# Fitting an antibody to the B5 domain of phenylalanine–tRNA ligase

A surface that mixes exposed hydrophobic groups with charges of both signs poses a chemical problem. A binder must cover the nonpolar parts while compensating any polar groups that it cuts off from water. An antibody Fv faced such a site on the B5 domain of the phenylalanine–tRNA ligase beta subunit from Rhodospirillum rubrum.

Target sequence: VWRRTIALRPARVARLGGVAVERAEMVAKLRALGCTVEDDGAEALRVDPPSWRVDIGAEHDLIEEVVRLHGFDLVPA

Starting design: VH: QVQLVQSGAEVKKPGASVKVSCKAFGYTFTTGFIHWVRQAPGQGLEWVGWINPSNGYTKYAQKFQGRVTMTRDTSISTAYMELSRLRSDDTAVYYCARGVLRGGFMRFDVWGQGTMVTVSS VL: DIQMTQSPSSVSASVGDRVTIACRASQDIRNYLNWYQQRPGKAPQLLIYAASSLQSGVPSRFSGSGSGTDFTLTINSLQPEDFATYYCQQQYGPSSTFGGGTKLEIK

Here is the predicted structure of the unmutated complex.
């Protein structure tokens, strides 16, 4: 079975996605999506998307998913 | 068995408000979103918004911003939608639906029976 | 807002026919598209989620395809209980939009 590991740089989520999301929140959201996420403290997270998400092939796809899922988790006003 | 049960039909005059309830059975109320969708007679489905019962956060369709308020009471597993400054074109059946966000996909897998709201002078 | 356009608005068909219903999004929504069936006088019911995944309990004669902006619902070998109105729905972000619906009538 082929696996796809994508490097996700958390700094790029804020820069390209326009929202501030904590590193731990990114990991939690990606795992909830079904990704395997390795966080060894390096600049980038190592992310393996689930096999059924053939639409996730690059860092920008992961950034989009983090931003999209962030929109459902807002804290009450 | 999972079920959403809504309050009964309402008849209102223009300018009034209506509050529709949606009581959840058969699952942990805080684990899913409650969406509201309306349907005018002979027309299609129109999304109104959602509430996340776990934290009370809401999202409304732009068309309803300023007129709709969604709330919940977790002690009785009930969500509410209140629509103010009613007009005749608000006449519709109002549905609640459970939205399950799984693997990144939001889907409305359980629907209430609908509440008819009629706005007439 | 993302606009969802369904076509046709209505279709007449006979039991046993194959029917296709189209849904187009005003922007790329990847596979964040659901299909619902609504029988007269009833609440809608989920048929398809994630563009092509069949909801539990839905007959295999229903299938969904497409990604991006163009999506199709197909009913193979139409049954009497399939005469209903069908809606697509996008949930790309936290806001949602339904298509205008396609009414499937007996010929």
């Amino acid at each position: 079975v082929w696996r796809r590991t994508i490097a996700l740089r958390p700094a790029r989520v804020a820069r390209l996605g326009g929202v501030a999301v904590e590193r731990a929140e990114m990991v939690a959201k990606l795992r909830a999506l079904g990704c395997t996420v390795e966080d060894d403290g390096a600049e980038a997270l190592r992310v393996d998307p689930p096999s059924w998400r053939v639409d996730i092939g690059a860092e920008h796809d992961l950034i989009e998913e983090v931003v999209r899922l962030h929109g459902f988790d807002l804290v009450p006003a | 068995q999972v079920q959403l049960v809504q309050s009964g039909a309402e008849v209102k005059k223009p300018g009034a408000s209506v509050k529709v309830s949606c009581k959840a059975f058969g699952y942990t109320f805080t684990t899913g979103f409650i969406h509201w969708v309306r349907q005018a007679p002979g027309q299609g489905l129109e999304w109104v918004g959602w509430i996340n019962p776990s934290n009370g956060y809401t999202k409304y369709a732009q068309k309803f911003q300023g007129r709709v308020t969604m709330t919940r009471d977790t002690s009785i597993s009930t969500a509410y939608m209140e629509l103010s400054r009613l007009r005749s074109d608000d006449t519709a059946v109002y549905y609640c639906a459970r939205g399950v966000l799984r693997g990144g996909f939001m889907r409305f897998d359980v629907w209430g029976q609908g509440t008819m709201v009629t706005v007439s002078s | 807002d993302i606009q969802m356009t369904q076509s046709p608005s209505s279709v007449s068909a006979s039991v046993g026919d194959r029917v296709t219903i189209a849904c187009r999004a005003s922007q790329d929504i990847r596979n964040y598209l659901n299909w619902y069936q609504q029988r007269p006088g009833k609440a809608p019911q989920l048929l398809i989620y994630a563009a092509s995944s069949l909801q539990s309990g839905v007959p295999s004669r229903f299938s969904g395809s497409g990604s991006g902006t163009d999506f199709t619902l197909t009913i193979n070998s139409l049954q009497p209980e399939d005469f209903a109105t069908y809606y697509c729905q996008q949930q790309y972000g936290p806001s949602s939009t339904f298509g205008g619906g396609t009414k499937l009538e007996i010929k």

All structures and binding effects described here were predicted by computation, and none was measured. HC and LC mark the antibody's heavy and light chains, and residues without a chain label belong to the target. Numbering runs sequentially along each chain and follows no antibody convention. Each mutant was made from the working design, the best up to that point, and compared with it.

## CDR-L3 beside Phe72

The substitution LC G93I was predicted to bind worse. LC Gly93 had lain lightly against Arg68 and Phe72, and with isoleucine there the complex could not be modelled reliably. A branched hydrophobic side chain may have suited this loop poorly, but there were no dependable contacts to confirm it.

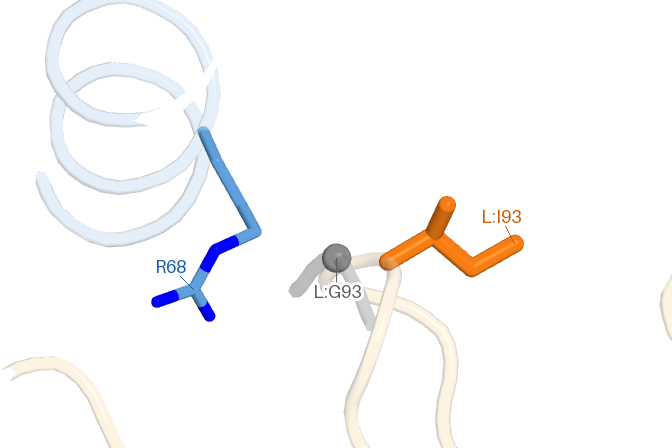
LC G93I is shown near Arg68, with the old residue in gray, the new one in orange and the target in blue. Each close-up shows one of several predicted models, with close polar atoms joined by dashes; the discussion ignores those that don't recur across predictions.

At the next position, LC P94L lowered computed binding. LC Pro94 had rested against Gly71 and Phe72, whereas the leucine mutant had no well-defined placement on the target. Proline restricts the backbone, so it may have shaped the loop as well as supplying contact. The starting sequence remained the working design.

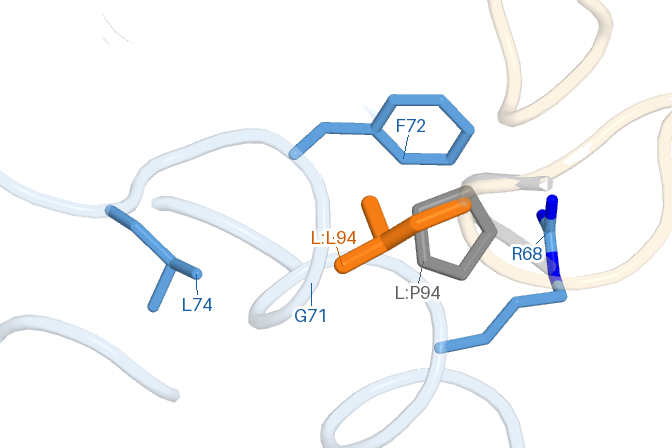
The LC P94L mutant is overlaid on the earlier design's pose, beside Arg68, Gly71, Phe72 and Leu74.

## The heavy-chain loops at the hydrophobic patches

For HC Y57G, in CDR-H2, the predicted effect was positive. The tyrosine had lain against Leu74 and Val75, while glycine only grazed Leu74. The contacts did not explain why losing the ring should help. HC Gly57 entered the working design.

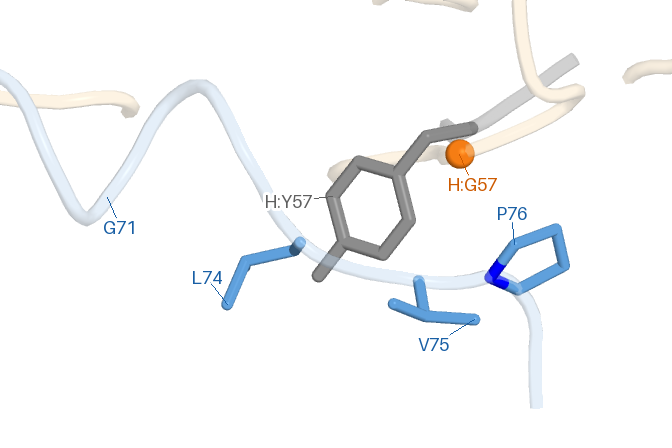
HC Y57G is shown with Gly71, Leu74, Val75 and Pro76.

In CDR-H3, HC G103F was predicted to be advantageous. Glycine had scarcely reached Ala32 and Leu33, but the phenyl ring settled against Leu33, Gly34 and Trp52. Covering this largely nonpolar patch probably outweighed the accompanying loss of packing between HC Phe105 and Arg53. The substitution was carried forward.

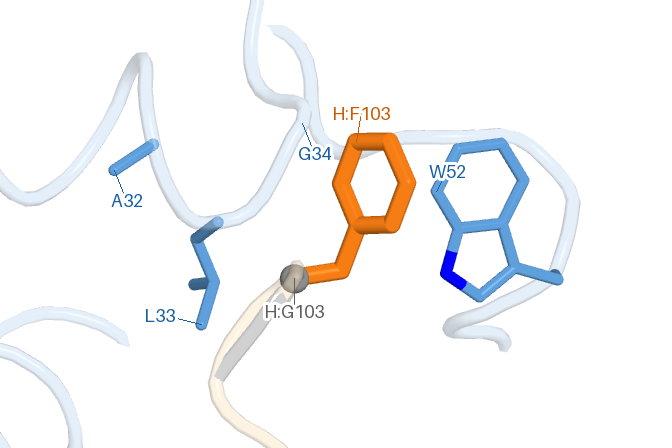
HC G103F is shown with Ala32, Leu33, Gly34 and Trp52.

Computed binding went down with HC F103V. Valine kept the contact with Leu33 but gave up those with Gly34 and Trp52. Hydrophobicity alone therefore seemed insufficient without the reach to span the patch, and HC Phe103 stayed.

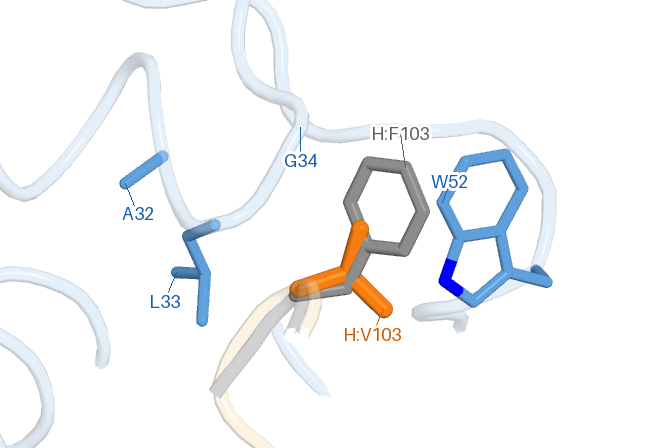
HC F103V appears beside Ala32, Leu33, Gly34 and Trp52.

HC G57V was predicted to be tolerated, with little change in binding. In the working design, glycine made glancing contact with Leu74, Val75 and Pro76, and valine was just as loosely engaged along the stretch from Phe72 to Val75. The position apparently had room for a small side chain but gained nothing from it. Glycine was retained.

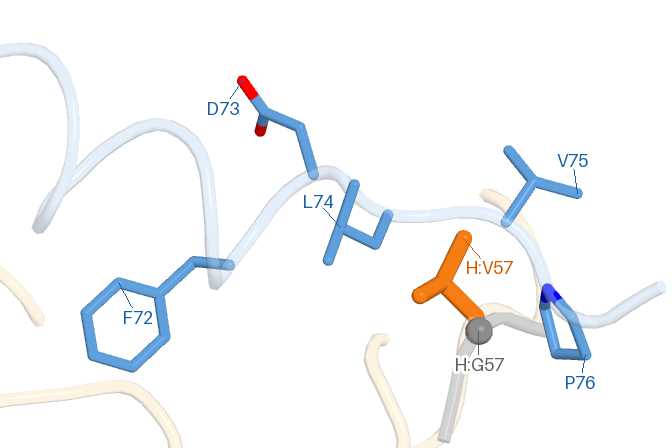
HC G57V is shown along the target segment from Phe72 to Pro76.

## CDR-L3 and the margins of the site

LC Y92K left computed binding about level. The tyrosine had hydrogen-bonded to Glu64 and lain against both Glu64 and Arg68. Lysine formed a salt bridge with Glu64 and preserved a backbone hydrogen bond to Arg68, while LC Arg30 lost its packing against Asp61. The new ion pair may have roughly repaid the lost packing, and the working design was unchanged.

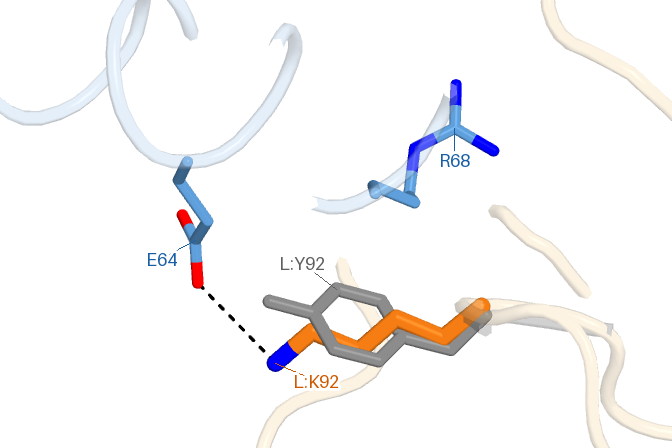
LC Y92K is shown with Glu64 and Arg68.

The predicted effect of HC G56V was neutral. Glycine had only brushed Pro76, and valine found no lasting partner on the target. A hydrophobic group generally contributes little unless it is buried against something. The substitution was not kept.

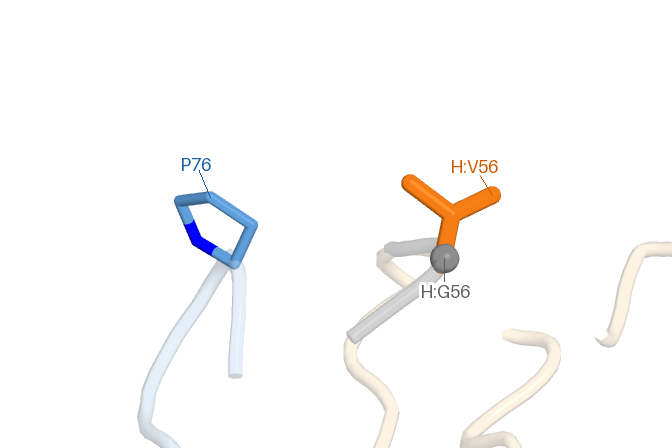
HC G56V is shown with Pro76.

A mutant combining HC P53L/F105Y with LC G93Q was predicted to bind better. The substituted residues themselves made little contact. HC residue 53 had no stable partner before or after, HC Tyr105 skimmed Trp52 and Arg53 as phenylalanine had, and LC Gln93 grazed Phe72 but no longer Arg68.

The gains appeared elsewhere. HC Asn52 and HC Asn55 formed hydrogen bonds to the backbones of Phe72 and Asp73, respectively, and LC Tyr32 came to rest against Arg53. This suggested an adjustment in how the loops sat, although no single substitution could be credited. All three joined the working design.

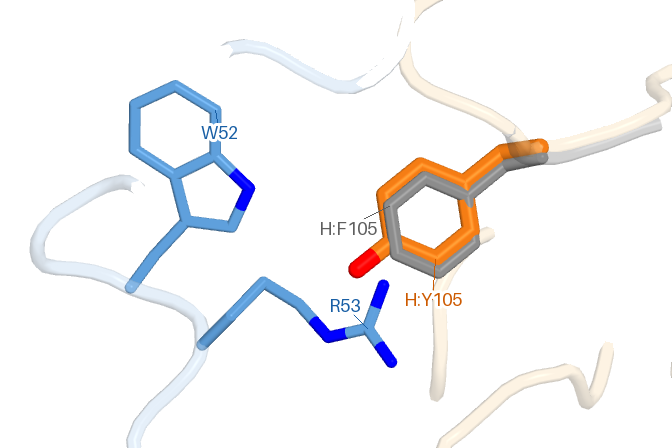
HC F105Y is shown with Trp52 and Arg53.

LC Y92F was expected neither to help nor to hurt. Removing the hydroxyl eliminated the hydrogen bond to Glu64, but the ring still lay against Glu64 and Arg68. That bond seemed to be worth little, as is common where water can take a partner's place. LC Tyr92 was retained.

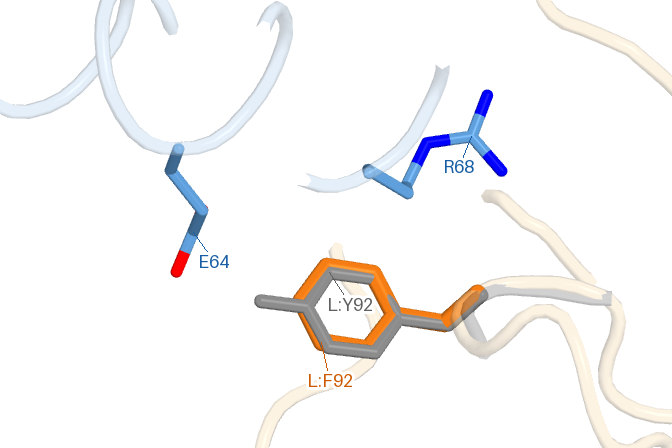
LC Y92F appears beside Glu64 and Arg68.

## CDR-H3 at Trp52 and CDR-L1 at the acidic cluster

HC F103P was predicted to be damaging. In the working design, HC Phe103 covered Leu33, Gly34 and Trp52 and shared a main-chain hydrogen bond with Ala32. Proline, which has neither an aromatic ring nor an amide hydrogen, made only faint contact with Ala32 and Leu33. HC Leu101 gained packing against Leu69, but LC Gln91 lost its backbone hydrogen bond to Arg68 and LC Tyr92 its packing against Glu64. Uncovering the patch was again a likely cost, and the mutant was set aside.

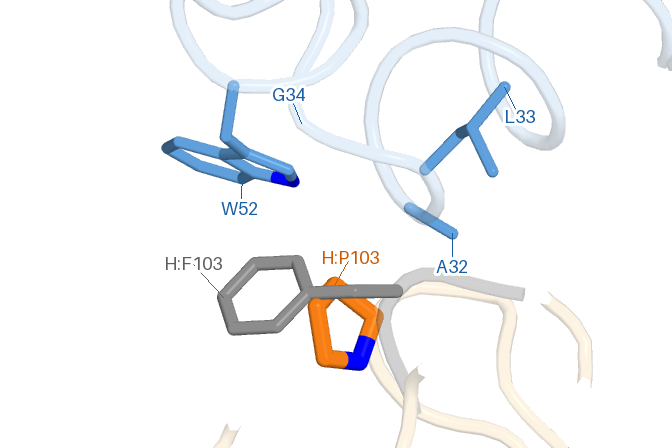
HC F103P is shown with Ala32, Leu33, Gly34 and Trp52.

When HC F103I was combined with LC R30M/N31D, computed binding went down sharply. Isoleucine lost the bond to Ala32 and only skimmed the hydrophobic patch. LC Arg30 had formed salt bridges with Asp55, Asp61 and Glu64 and a hydrogen bond to the Asp55 backbone, all of which gave way to light contacts from methionine. LC Asp31 lacked the asparagine's marginal contact with Arg53, and LC Tyr92 lost its packing against Glu64. Two regions seemed to have suffered at once, so the cost could not be apportioned. None of these substitutions was kept.

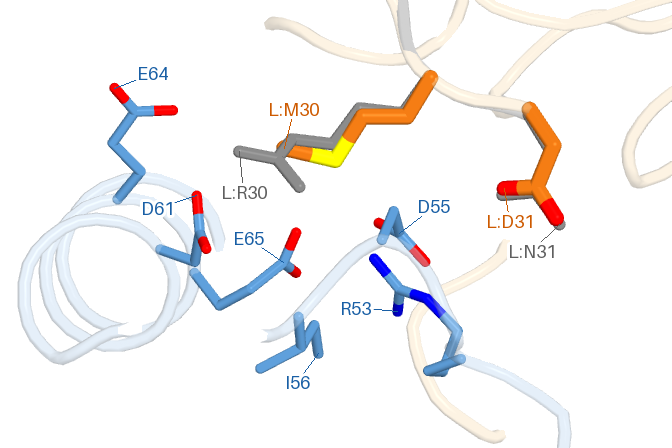
LC R30M/N31D is shown with Arg53, Asp55, Ile56, Asp61, Glu64 and Glu65.

The single substitution LC R30Y was expected to hurt. Tyrosine lay against Asp55 but reproduced neither the salt bridges nor the hydrogen bond, and LC Tyr92 again lost its packing against Glu64. The arginine had stood close to the like-charged Arg53, yet its attraction to the surrounding carboxylates apparently outweighed that repulsion. LC Arg30 stayed.

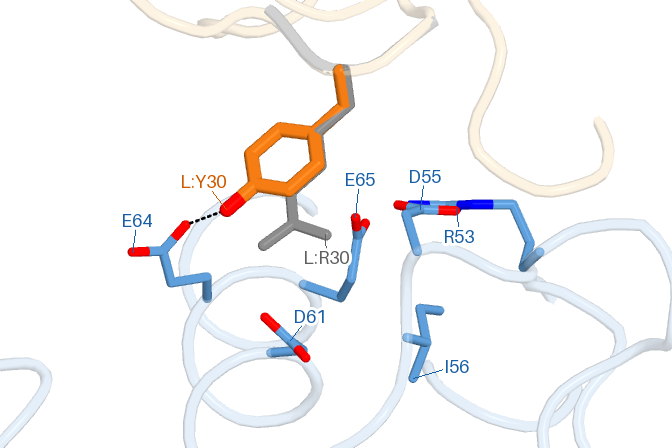
LC R30Y appears among Arg53, Asp55, Ile56, Asp61, Glu64 and Glu65.

HC L53P/F103G with LC Q93G, which restored three starting residues, was predicted to bind far worse. HC Gly103 left only faint contact with Ala32 and Leu33, while the other two positions remained marginal or out of contact. The hydrogen bonds from HC Asn52 and HC Asn55 disappeared, as did the packing of LC Tyr32 against Arg53. HC Tyr105 was still present, so it seemed unable to sustain those interactions alone. The result agreed with the earlier gains without separating their causes, and the working design stood.

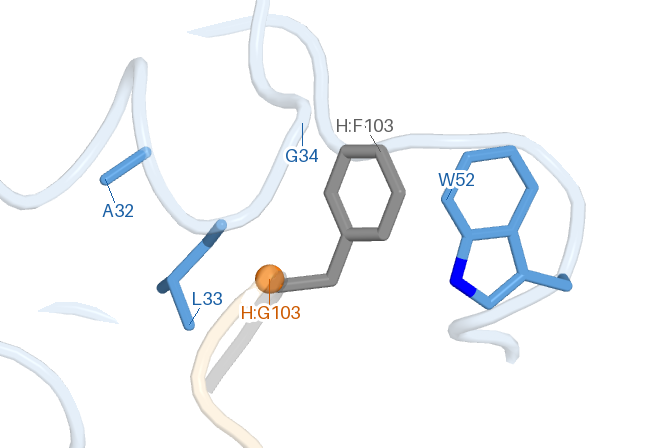
HC F103G is shown with Ala32, Leu33, Gly34 and Trp52.

## Around Arg68 and Phe72

In CDR-L1, LC Y32L had a negative predicted effect. LC Tyr32 had engaged Arg53, Glu65 and Arg68 through both hydrogen bonding and packing, whereas leucine only rested against Arg68. That arginine also lost its bond to the LC Gln91 backbone and its packing with LC Tyr92, although HC Leu101 gained contact with Leu69. An aliphatic side chain apparently could not replace a polar ring among these charges, so tyrosine was kept.

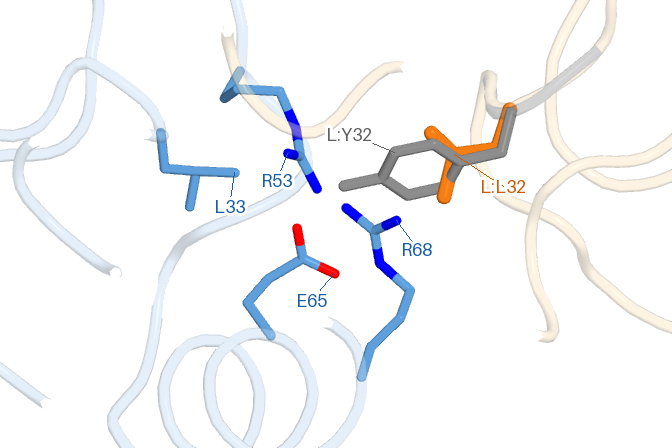
LC Y32L is shown with Leu33, Arg53, Glu65 and Arg68.

The CDR-H1 mutant HC F33Q was predicted to bind worse. Glutamine traded ring packing against Phe72 for a hydrogen bond to that residue's backbone. Meanwhile HC Asn52 and HC Asn55 lost their own bonds to the target backbone, and HC Asn55 its packing against Val75. The new polar contact seemed poor compensation for the aromatic contact and the network beside it. HC Phe33 remained.

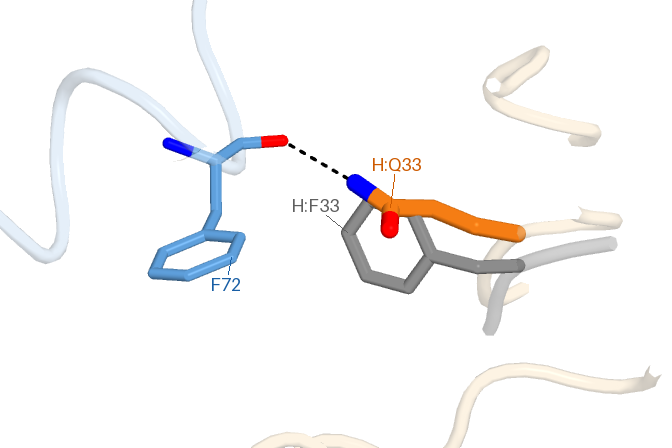
HC F33Q is shown with Phe72.

With HC N55H, computed binding was essentially unchanged. Histidine preserved the hydrogen bond to the Asp73 backbone and the contact with Val75, and it added packing against Asp73. Both side chains can donate a hydrogen bond, which probably made them interchangeable here. The working design kept asparagine.

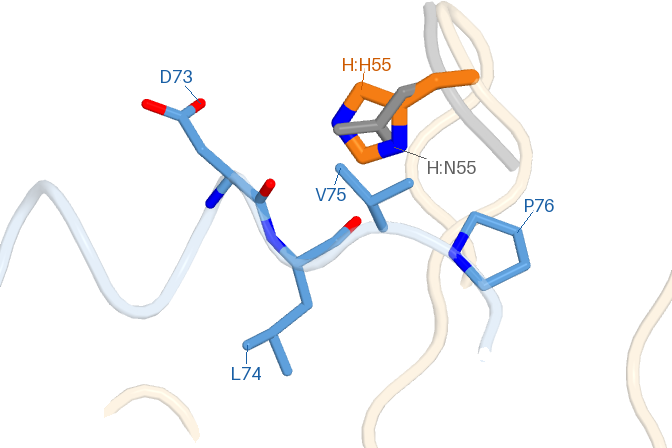
HC N55H is shown with Asp73, Leu74, Val75 and Pro76.

LC Y32R was predicted to be severely damaging. In place of the tyrosine's network, arginine formed a salt bridge with Glu65 but brought positive charge close to Arg53 and Arg68. The backbone bond from LC Gln91 to Arg68 was also lost. New packing of HC Trp50 against Gly71 and the separation of LC Arg30 from Arg53 did not make up the difference. Repulsion plausibly explained why arginine fared worse than the neutral leucine, and the mutant was discarded.

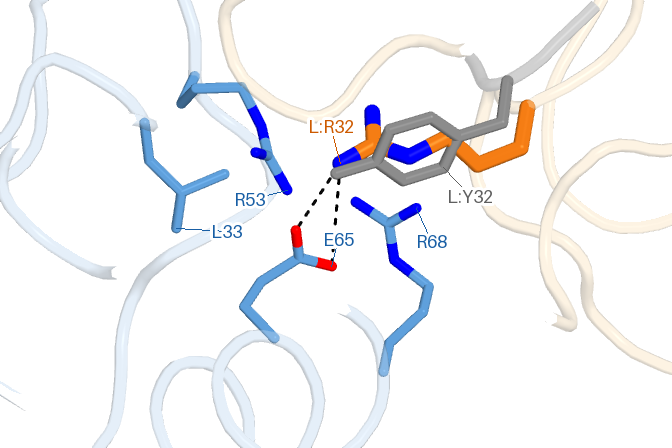
LC Y32R appears beside Leu33, Arg53, Glu65 and Arg68.

## The interface as a whole

The best design carried HC P53L/Y57G/G103F/F105Y and LC G93Q. It was predicted to bind far better than the starting antibody, and its interface was modelled with confidence.

Final design: VH: QVQLVQSGAEVKKPGASVKVSCKAFGYTFTTGFIHWVRQAPGQGLEWVGWINLSNGGTKYAQKFQGRVTMTRDTSISTAYMELSRLRSDDTAVYYCARGVLRFGYMRFDVWGQGTMVTVSS VL: DIQMTQSPSSVSASVGDRVTIACRASQDIRNYLNWYQQRPGKAPQLLIYAASSLQSGVPSRFSGSGSGTDFTLTINSLQPEDFATYYCQQQYQPSSTFGGGTKLEIK

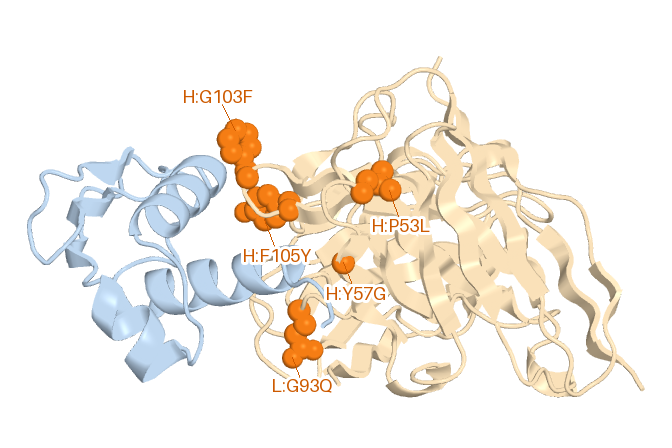
The final complex is shown with the target in pale blue, the antibody in pale orange and the side chains that differ from the start as orange spheres.

The predictions favored aromatic cover for two hydrophobic features. HC Phe103 spanned Leu33, Gly34 and Trp52, where glycine, valine and proline all did worse. HC Phe33 met Phe72, which was also surrounded by HC Trp50, HC Leu101, HC Met106 and LC Pro94. Beside them, HC Asn52 and either asparagine or histidine at HC position 55 supplied hydrogen bonds to the target backbone.

On the charged face, the predictions favored LC Arg30 against Asp55, Asp61 and Glu64, and the neutral, polar ring of LC Tyr32 among Arg53, Glu65 and Arg68. LC position 92 accepted tyrosine, phenylalanine or lysine, and HC positions 56 and 57 accepted glycine or valine. The models disfavored tyrosine at HC position 57, isoleucine at LC position 93, leucine at LC position 94, and the exchange of HC Phe33 for glutamine. Among single substitutions, they argued most strongly against arginine at LC position 32, where pairing with Glu65 meant sitting beside the target's own positive charges.